Scientist: The target is an archaeal (Fe-S)-binding protein: MIKKMSVETENTKREIKEIIDKCVKCGLCRELCPVLKVVREEGYSPRGKVVMFENDVFEKIVYDCTLCKACEKSCPANLKLCSAFIKAREILVKQKREPHEARDIMKNIEKTGNPYGVKEETD

The starting minibinder is: SGDEEEYKLYKRTLRRMIKYARRLKRRAKRKNSKRLRRLFRRTIIITKKFQNWYPIDDEELIEELNDVIN

This is the structural model for those sequences.
């Protein structure tokens, strides 16, 4: 089981690396990234995420991305960067590191049948 | 594949959220309740947010959600 999940994770990593293979780290994607404008840390930039993925580093910051595709429009190599970010989220789900709010909703549904975790009133 | 269990869990959760939202919509209409209409809209927001965290590529489920919204 663990080996099988590891193999699928490795396939997803390979797909990400194929997407980002031609990145030359020019940084043009940084200029239009709304998340970088707010957080101001390189790791939150599209280029910073590419460097992290190249080193097999996948962190929860990929969930801060709005998937707006501004970085793809500015990329001179026409990289499908948001596709790589989505695949990185898949890796985090496989590692059970998705946002804890998602797990809370799943637990609430299981417990009460609603996403709030509250017993329903008659009316 | 090895992700079958996780996909099934997310898909089942999304389906149950849509069912709950549909029930809220019916109750809000039946009771003409401003409170239930607000709860329904909040539930839709949360459901779309959950869908964004793990995109489910299931056309029937997406259509069910769109039907509840309209």
């Amino acid at each position: 089981m663990i080996k099988k999940m590891s193999v699928e994770t490795e396939n997803t990593k390979r797909e990400i690396k194929e997407i980002i293979d031609k990145c030359v780290k020019c940084g043009l994607c940084r200029e239009l990234c709304p998340v970088l404008k707010v957080v101001r840390e390189e790791g939150y930039s599209p280029r910073g995420k590419v460097v992290m993925f190249e080193n097999d580093v996948f962190e929860k910051i990929v969930y801060d991305c709005t998937l707006c595709k501004a970085c793809e429009k500015s990329c001179p190599a026409n990289l499908k960067l948001c596709s790589a970010f989505i695949k990185a989220r898949e890796i985090l789900v496989k590692q059970k590191r998705e946002p804890h709010e998602a797990r809370d909703i799943m637990k609430n549904i299981e417990k009460t049948g609603n996403p709030y975790g509250v017993k329903e009133e008659t009316d | 594949s090895g992700d079958e269990e996780e996909y099934k869990l997310y898909k089942r959760t999304l389906r149950r959220m849509i069912k709950y939202a549909r029930r809220l919509k019916r109750r809000a209409k039946r009771k003409n309740s401003k409170r239930l209409r607000r709860l329904f809209r909040r539930t839709i927001i949360i459901t779309k947010k959950f869908q964004n965290w793990y995109p489910i590529d299931d056309e029937e489920l997406i259509e069910e959600l769109n039907d509840v919204i309209n």

Colleague: All structures and binding effects here are predictions, so experiments might show something different.

Scientist: Binder Y20, in helix 1, rests against target N114 and P115. What does Y20R do?

Colleague: It is predicted to be deleterious, so tyrosine stays. The candidate cannot be placed reliably on the target. Perhaps a flexible, charged chain is a poor replacement for a flat ring against this loop.

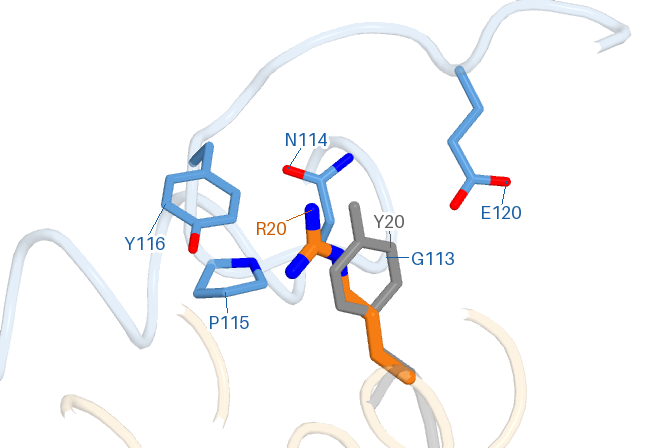
Y20R laid onto the earlier pose, with the old side chain gray, the new one orange, and target residues including N114, P115 and Y116 blue. In every panel, a dashed line is a polar contact in that particular model; some don't hold up in repeat predictions, and the text doesn't count them.

Scientist: What about Y20F, facing the same two residues?

Colleague: The prediction is neutral, and it is not adopted. Phenylalanine touches target N114, P115, Y116 and E120, which suggests that the ring matters and the hydroxyl is dispensable.

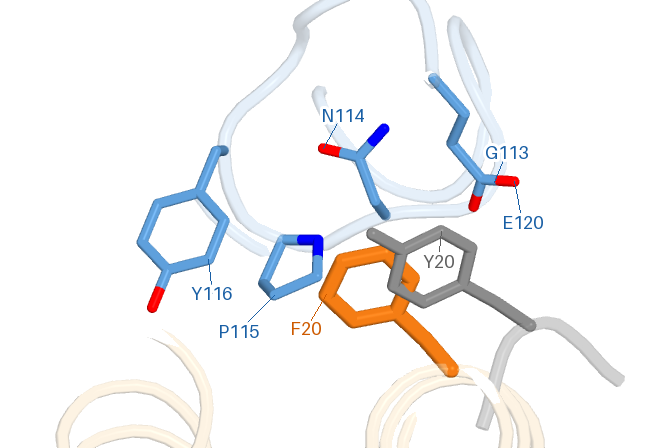
Y20F beside target N114, P115, Y116 and E120.

Scientist: In helix 2, binder F50 sits against target A102, I105 and M106. How does F50T fare?

Colleague: It ranks worse, and F50 is retained. No trustworthy pose emerges, but threonine is probably too small and polar to cover that hydrophobic patch.

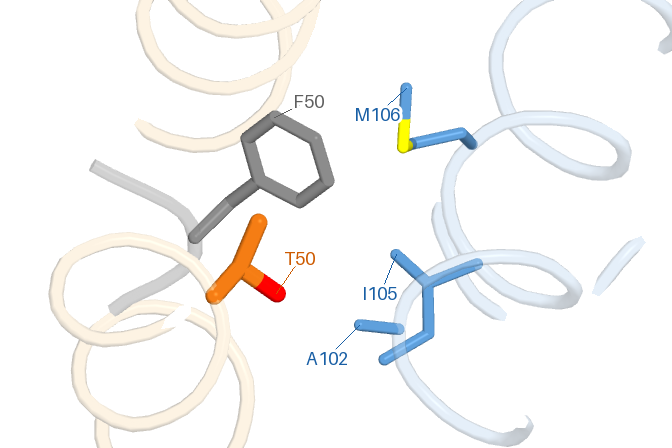
F50T with target A102, I105 and M106.

Scientist: Binder D3, early in helix 1, lies near another negative charge, target E8. What happens with D3Y?

Colleague: The calculation favors it, making this the best design so far. Tyrosine leans on target K94. Elsewhere, binder R27 gains a salt bridge to target E120, binder N52 a backbone hydrogen bond to target R89, and binder P55 a contact with target I86. Relief of charge repulsion plausibly contributes, along with the added packing.

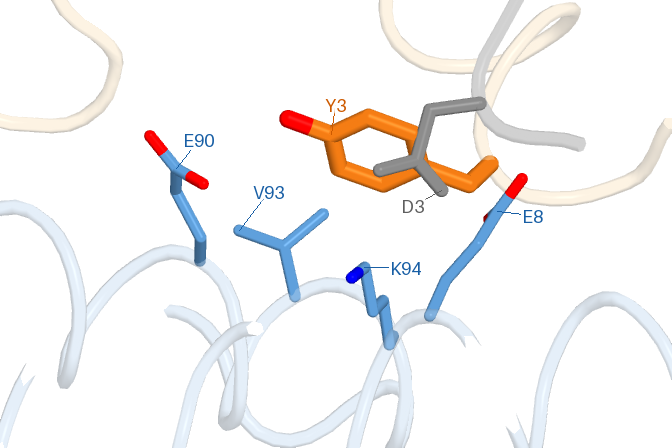
D3Y among target E8, E90, V93 and K94.

Scientist: With Y3 in place, what if Y20E replaces the ring beside target N114 and P115?

Colleague: That is expected to hurt, and it is dropped. The pose is too uncertain to read contacts from. Since both charges fare poorly here, losing the ring is the likelier cause.

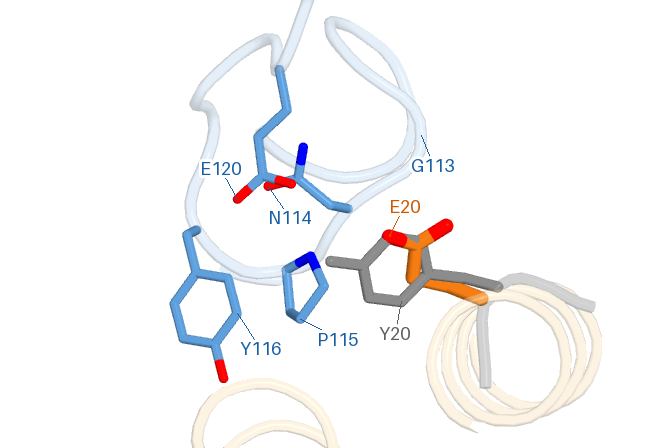
Y20E near target N114, P115, Y116 and E120.

Scientist: Binder P55, in the loop after helix 2, touches target I86. How does P55D compare?

Colleague: It ranks far better and joins D3Y in the best design so far. Aspartate fits against target L67 and I86, while binder N52 gains hydrogen bonds to target R89 and the T66 backbone. Some contacts go, including binder Y3 with target K94 and the salt bridge from binder E6 to target K96. Replacing rigid proline with a small polar residue may let this end of the helix settle more snugly.

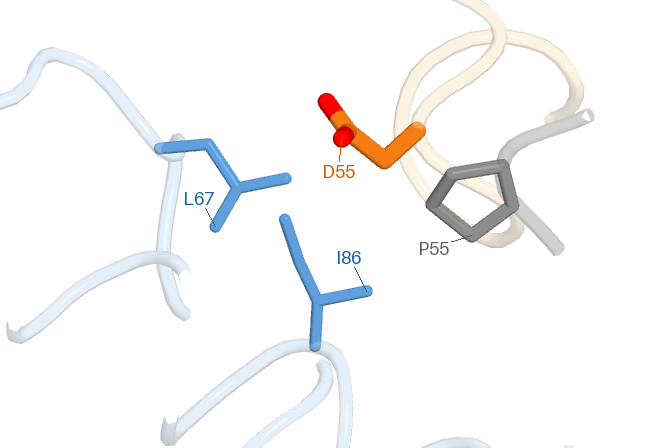
P55D with target L67 and I86.

Scientist: Binder W53, in helix 2, contacts target Y63, P99, E101 and A102, and its backbone hydrogen-bonds to R89. What comes of W53M?

Colleague: It is strongly disfavored, so tryptophan remains. Methionine still reaches target Y63, P99 and A102, but loses E101 and the R89 bond. Binder N52 also loses its bonds to the target backbone at C65 and T66. The broad indole ring probably both fills this site and positions its neighbors.

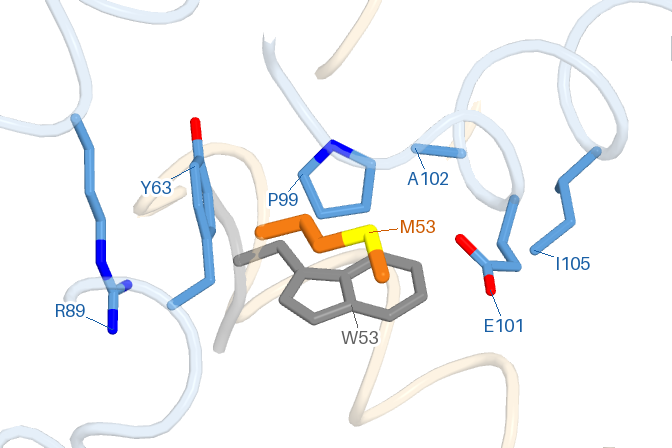
W53M amid target Y63, R89, P99, E101 and A102.

Scientist: Binder D55 lies against the hydrophobic target residues L67 and I86. What does D55V give?

Colleague: A far inferior candidate by the score, so D55 stays. Valine touches target E90 instead, and binder N52 loses its bond to the target C65 backbone. Hydrophobic neighbors do not guarantee a fit, and valine's branching close to the backbone may suit this loop poorly.

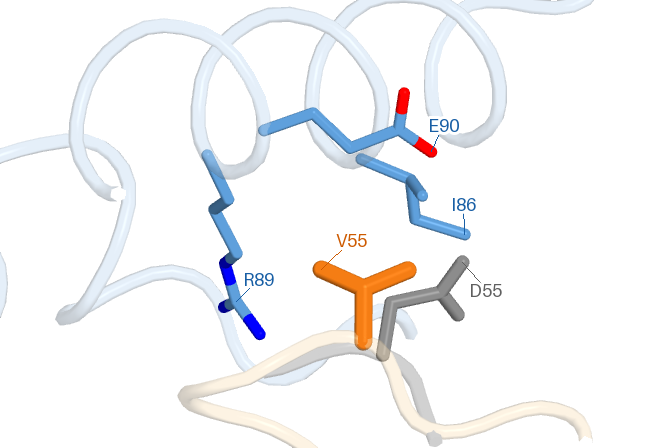
D55V, with the old binder laid onto the new pose, near target I86, R89 and E90.

Scientist: Next door in helix 2, binder Y54 meets target A102. And Y54V?

Colleague: It is predicted to be highly deleterious and is discarded. Valine only grazes target A102, while binder W53 loses target P99 and binder N52 loses its bond to the target T66 backbone. The larger tyrosine may brace this whole segment.

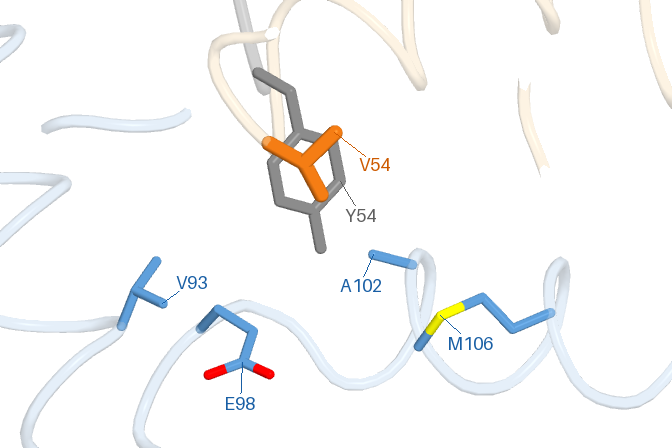
Y54V with target V93, E98, A102 and M106.

Scientist: Binder R42, also in helix 2, lies along target Y116. Where does R42H land?

Colleague: It ranks worse, leaving arginine in place. Histidine keeps the packing and even adds a hydrogen bond to target Y116, so the contacts do not explain the result.

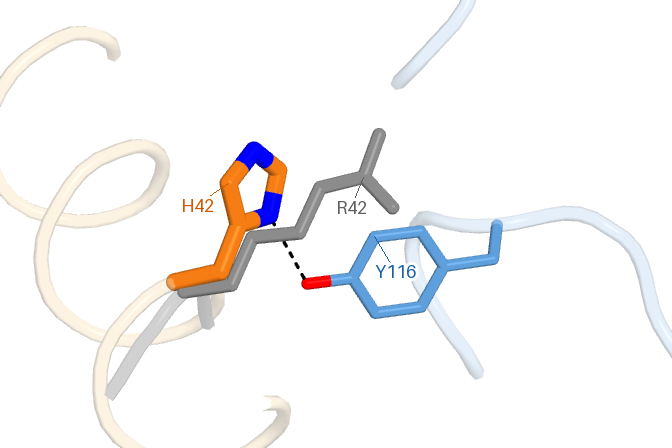
R42H beside target Y116.

Scientist: Binder Y20 now touches target N114, P115, Y116 and E120. What is the verdict on Y20H?

Colleague: The calculation disfavors it, and tyrosine is kept. Histidine retains target N114 and P115 and hydrogen-bonds to E120, but no longer packs against Y116. A smaller, more polar ring seems to cover this loop less well than tyrosine or phenylalanine.

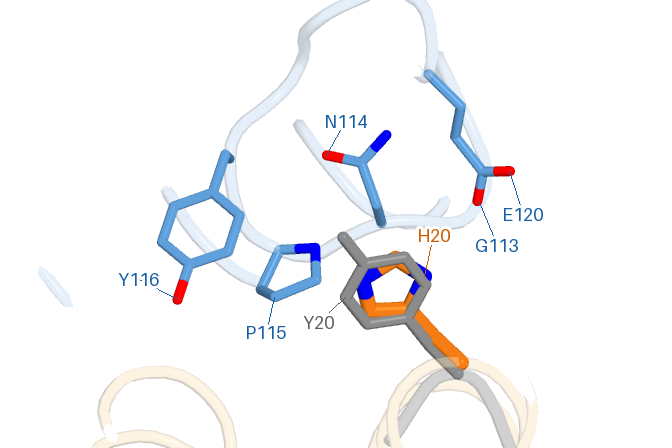
Y20H with target N114, P115, Y116 and E120.

Scientist: Back at binder D55, against target L67 and I86, how does D55N do?

Colleague: It is predicted to be neutral, so aspartate carries on. Asparagine keeps both contacts. Taken with proline and valine, this suggests that the position favors a compact polar shape and does not need the negative charge.

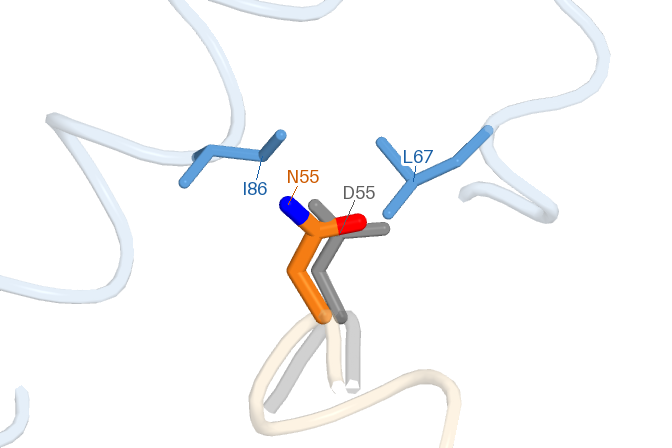
D55N beside target L67 and I86.

Scientist: In helix 1, binder R16 packs against target I109, hydrogen-bonds to its backbone and forms a salt bridge with target E110. What about R16W?

Colleague: That substitution is expected to hurt badly and is not taken forward. Tryptophan still touches target I109, but both polar links vanish, and binder T13 loses its own contact with I109. Arginine likely suits this spot because it combines a long stem for packing with a charged, hydrogen-bonding tip.

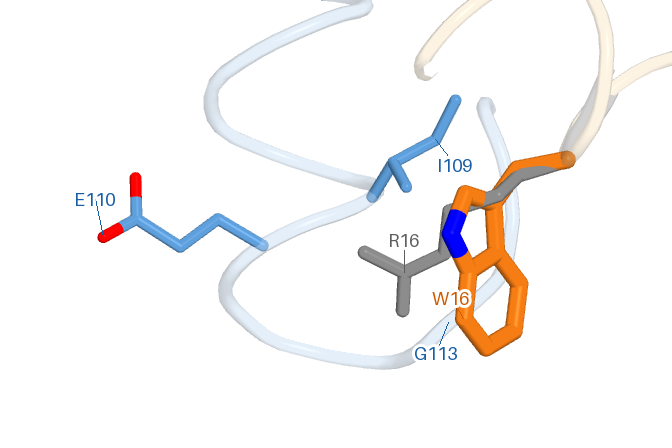
R16W near target I109, E110 and G113.

Scientist: One helical turn away, binder T13 contacts target M106 and I109. How does T13S turn out?

Colleague: It is inferior by the score, so threonine stays. Serine keeps target I109 but loses M106, and the salt bridge between binder R16 and target E110 disappears. Threonine's extra methyl group probably completes the packing here.

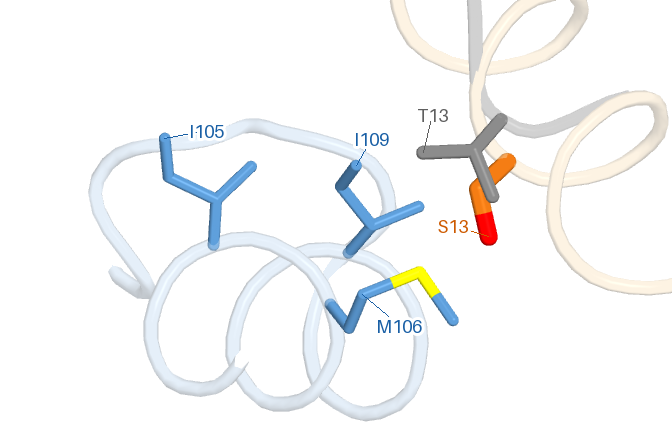
T13S with target I105, M106 and I109.

Scientist: Binder K31, farther along helix 1, only brushes target D123. What follows from K31H?

Colleague: The candidate ranks about the same, and lysine is retained. Histidine makes no lasting contact with the target, consistent with a peripheral position that contributes little.

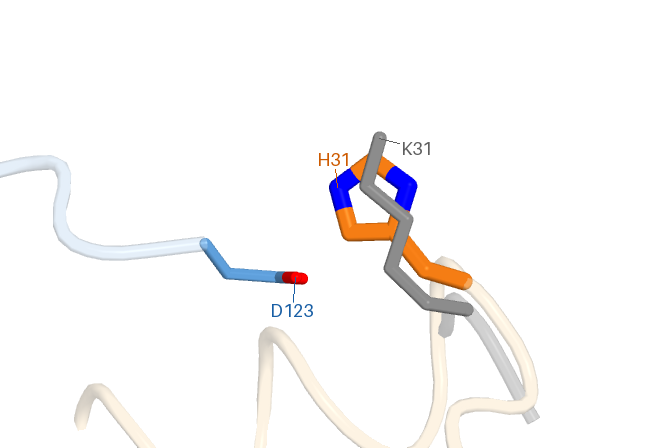
K31H and target D123.

Scientist: Binder M17, midway along helix 1, nestles against target I105 and I109. How is M17F judged?

Colleague: It ranks far worse, so methionine remains. Phenylalanine keeps both contacts and adds target P115. However, binder L9 loses target M106, binder I46 loses target P115, and binder N52 loses its bond to the target C65 backbone. The rigid ring may disturb the wider fit where flexible methionine can adapt.

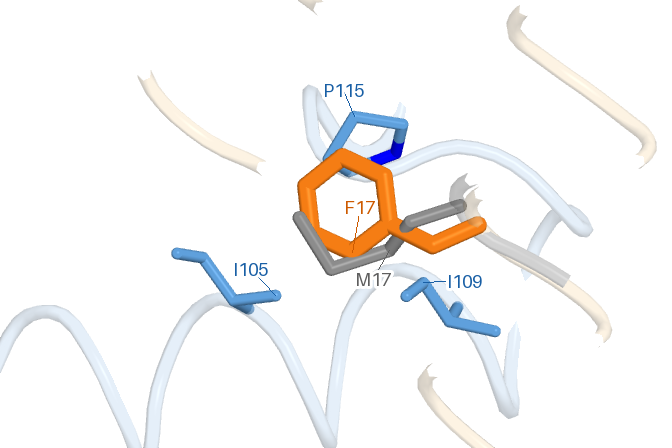
M17F among target I105, I109 and P115.

Scientist: What does Y20N do, where the binder's tyrosine covers target N114, P115, Y116 and E120?

Colleague: It is predicted to be strongly deleterious and is set aside. Asparagine finds no consistent partner and the binder shifts, losing links that include its R16 salt bridge to target E110 and its W53 contact with target P99. A large aromatic ring at position 20 appears to help hold the overall pose.

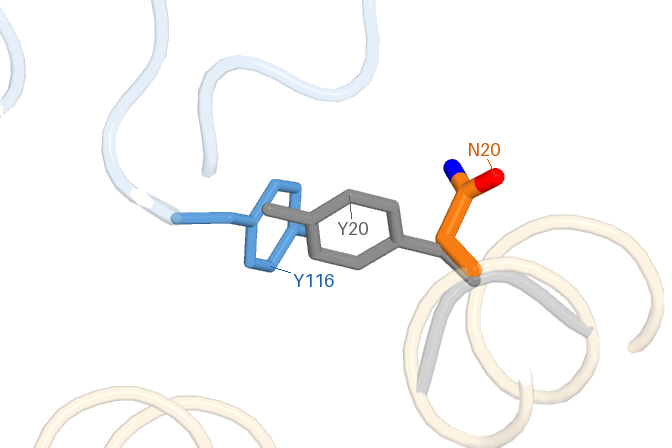
Y20N, with the old binder laid onto the new pose, near target Y116.

Scientist: Binder G2, at the start of helix 1, hardly reaches target E8 and K94. What is the effect of G2S?

Colleague: It is expected to help, and this becomes the best design so far. Serine hydrogen-bonds to target E8 through both its backbone and its side chain, which may secure the tip of the helix.

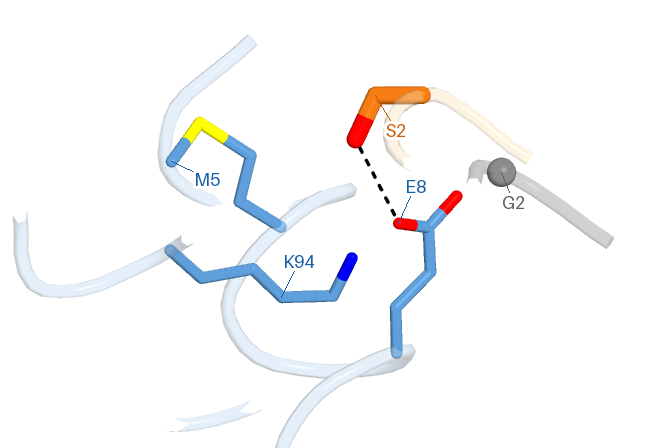
G2S with target M5, E8 and K94.

Scientist: Which design is best overall?

Colleague: The one carrying G2S/D3Y/P55D, which ranks far better than the start and has a confidently predicted interface: SSYEEEYKLYKRTLRRMIKYARRLKRRAKRKNSKRLRRLFRRTIIITKKFQNWYDIDDEELIEELNDVIN

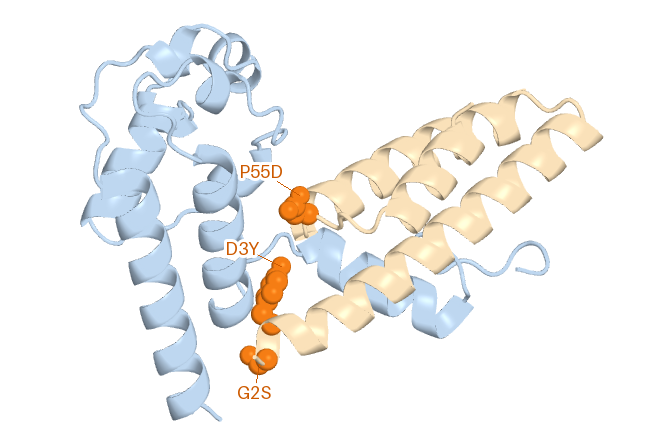
The final complex, with the target pale blue, the binder pale orange and the G2S/D3Y/P55D side chains as orange spheres.

Scientist: So what does this target want from a binder?

Colleague: The predictions favor close hydrophobic packing over target A102, I105, M106 and I109. On the binder, that means threonine at 13, flexible methionine at 17 and aromatic rings at 50 and 54, with L9 and Y10 also touching this patch. On one flank, they favor tyrosine or phenylalanine at binder position 20 against the target loop from N114 to Y116, and arginine at 16 for target I109 and E110. On the other, they favor tryptophan at 53 by target Y63 and P99, and aspartate or asparagine at 55 by target L67 and I86. Binder N52 adds modelled hydrogen bonds there, though no substitution tests it directly. Near target E8, serine at 2 and tyrosine at 3 are preferred.

The predictions argue against an acid at binder position 3, charged or small polar residues at 20, and proline or valine at 55. They also disfavor trimming the side chains at 13, 50, 53 and 54, and introducing tryptophan at 16, phenylalanine at 17 or histidine at 42. An extra local contact does not by itself improve predicted binding, so each substitution is best judged across the whole interface.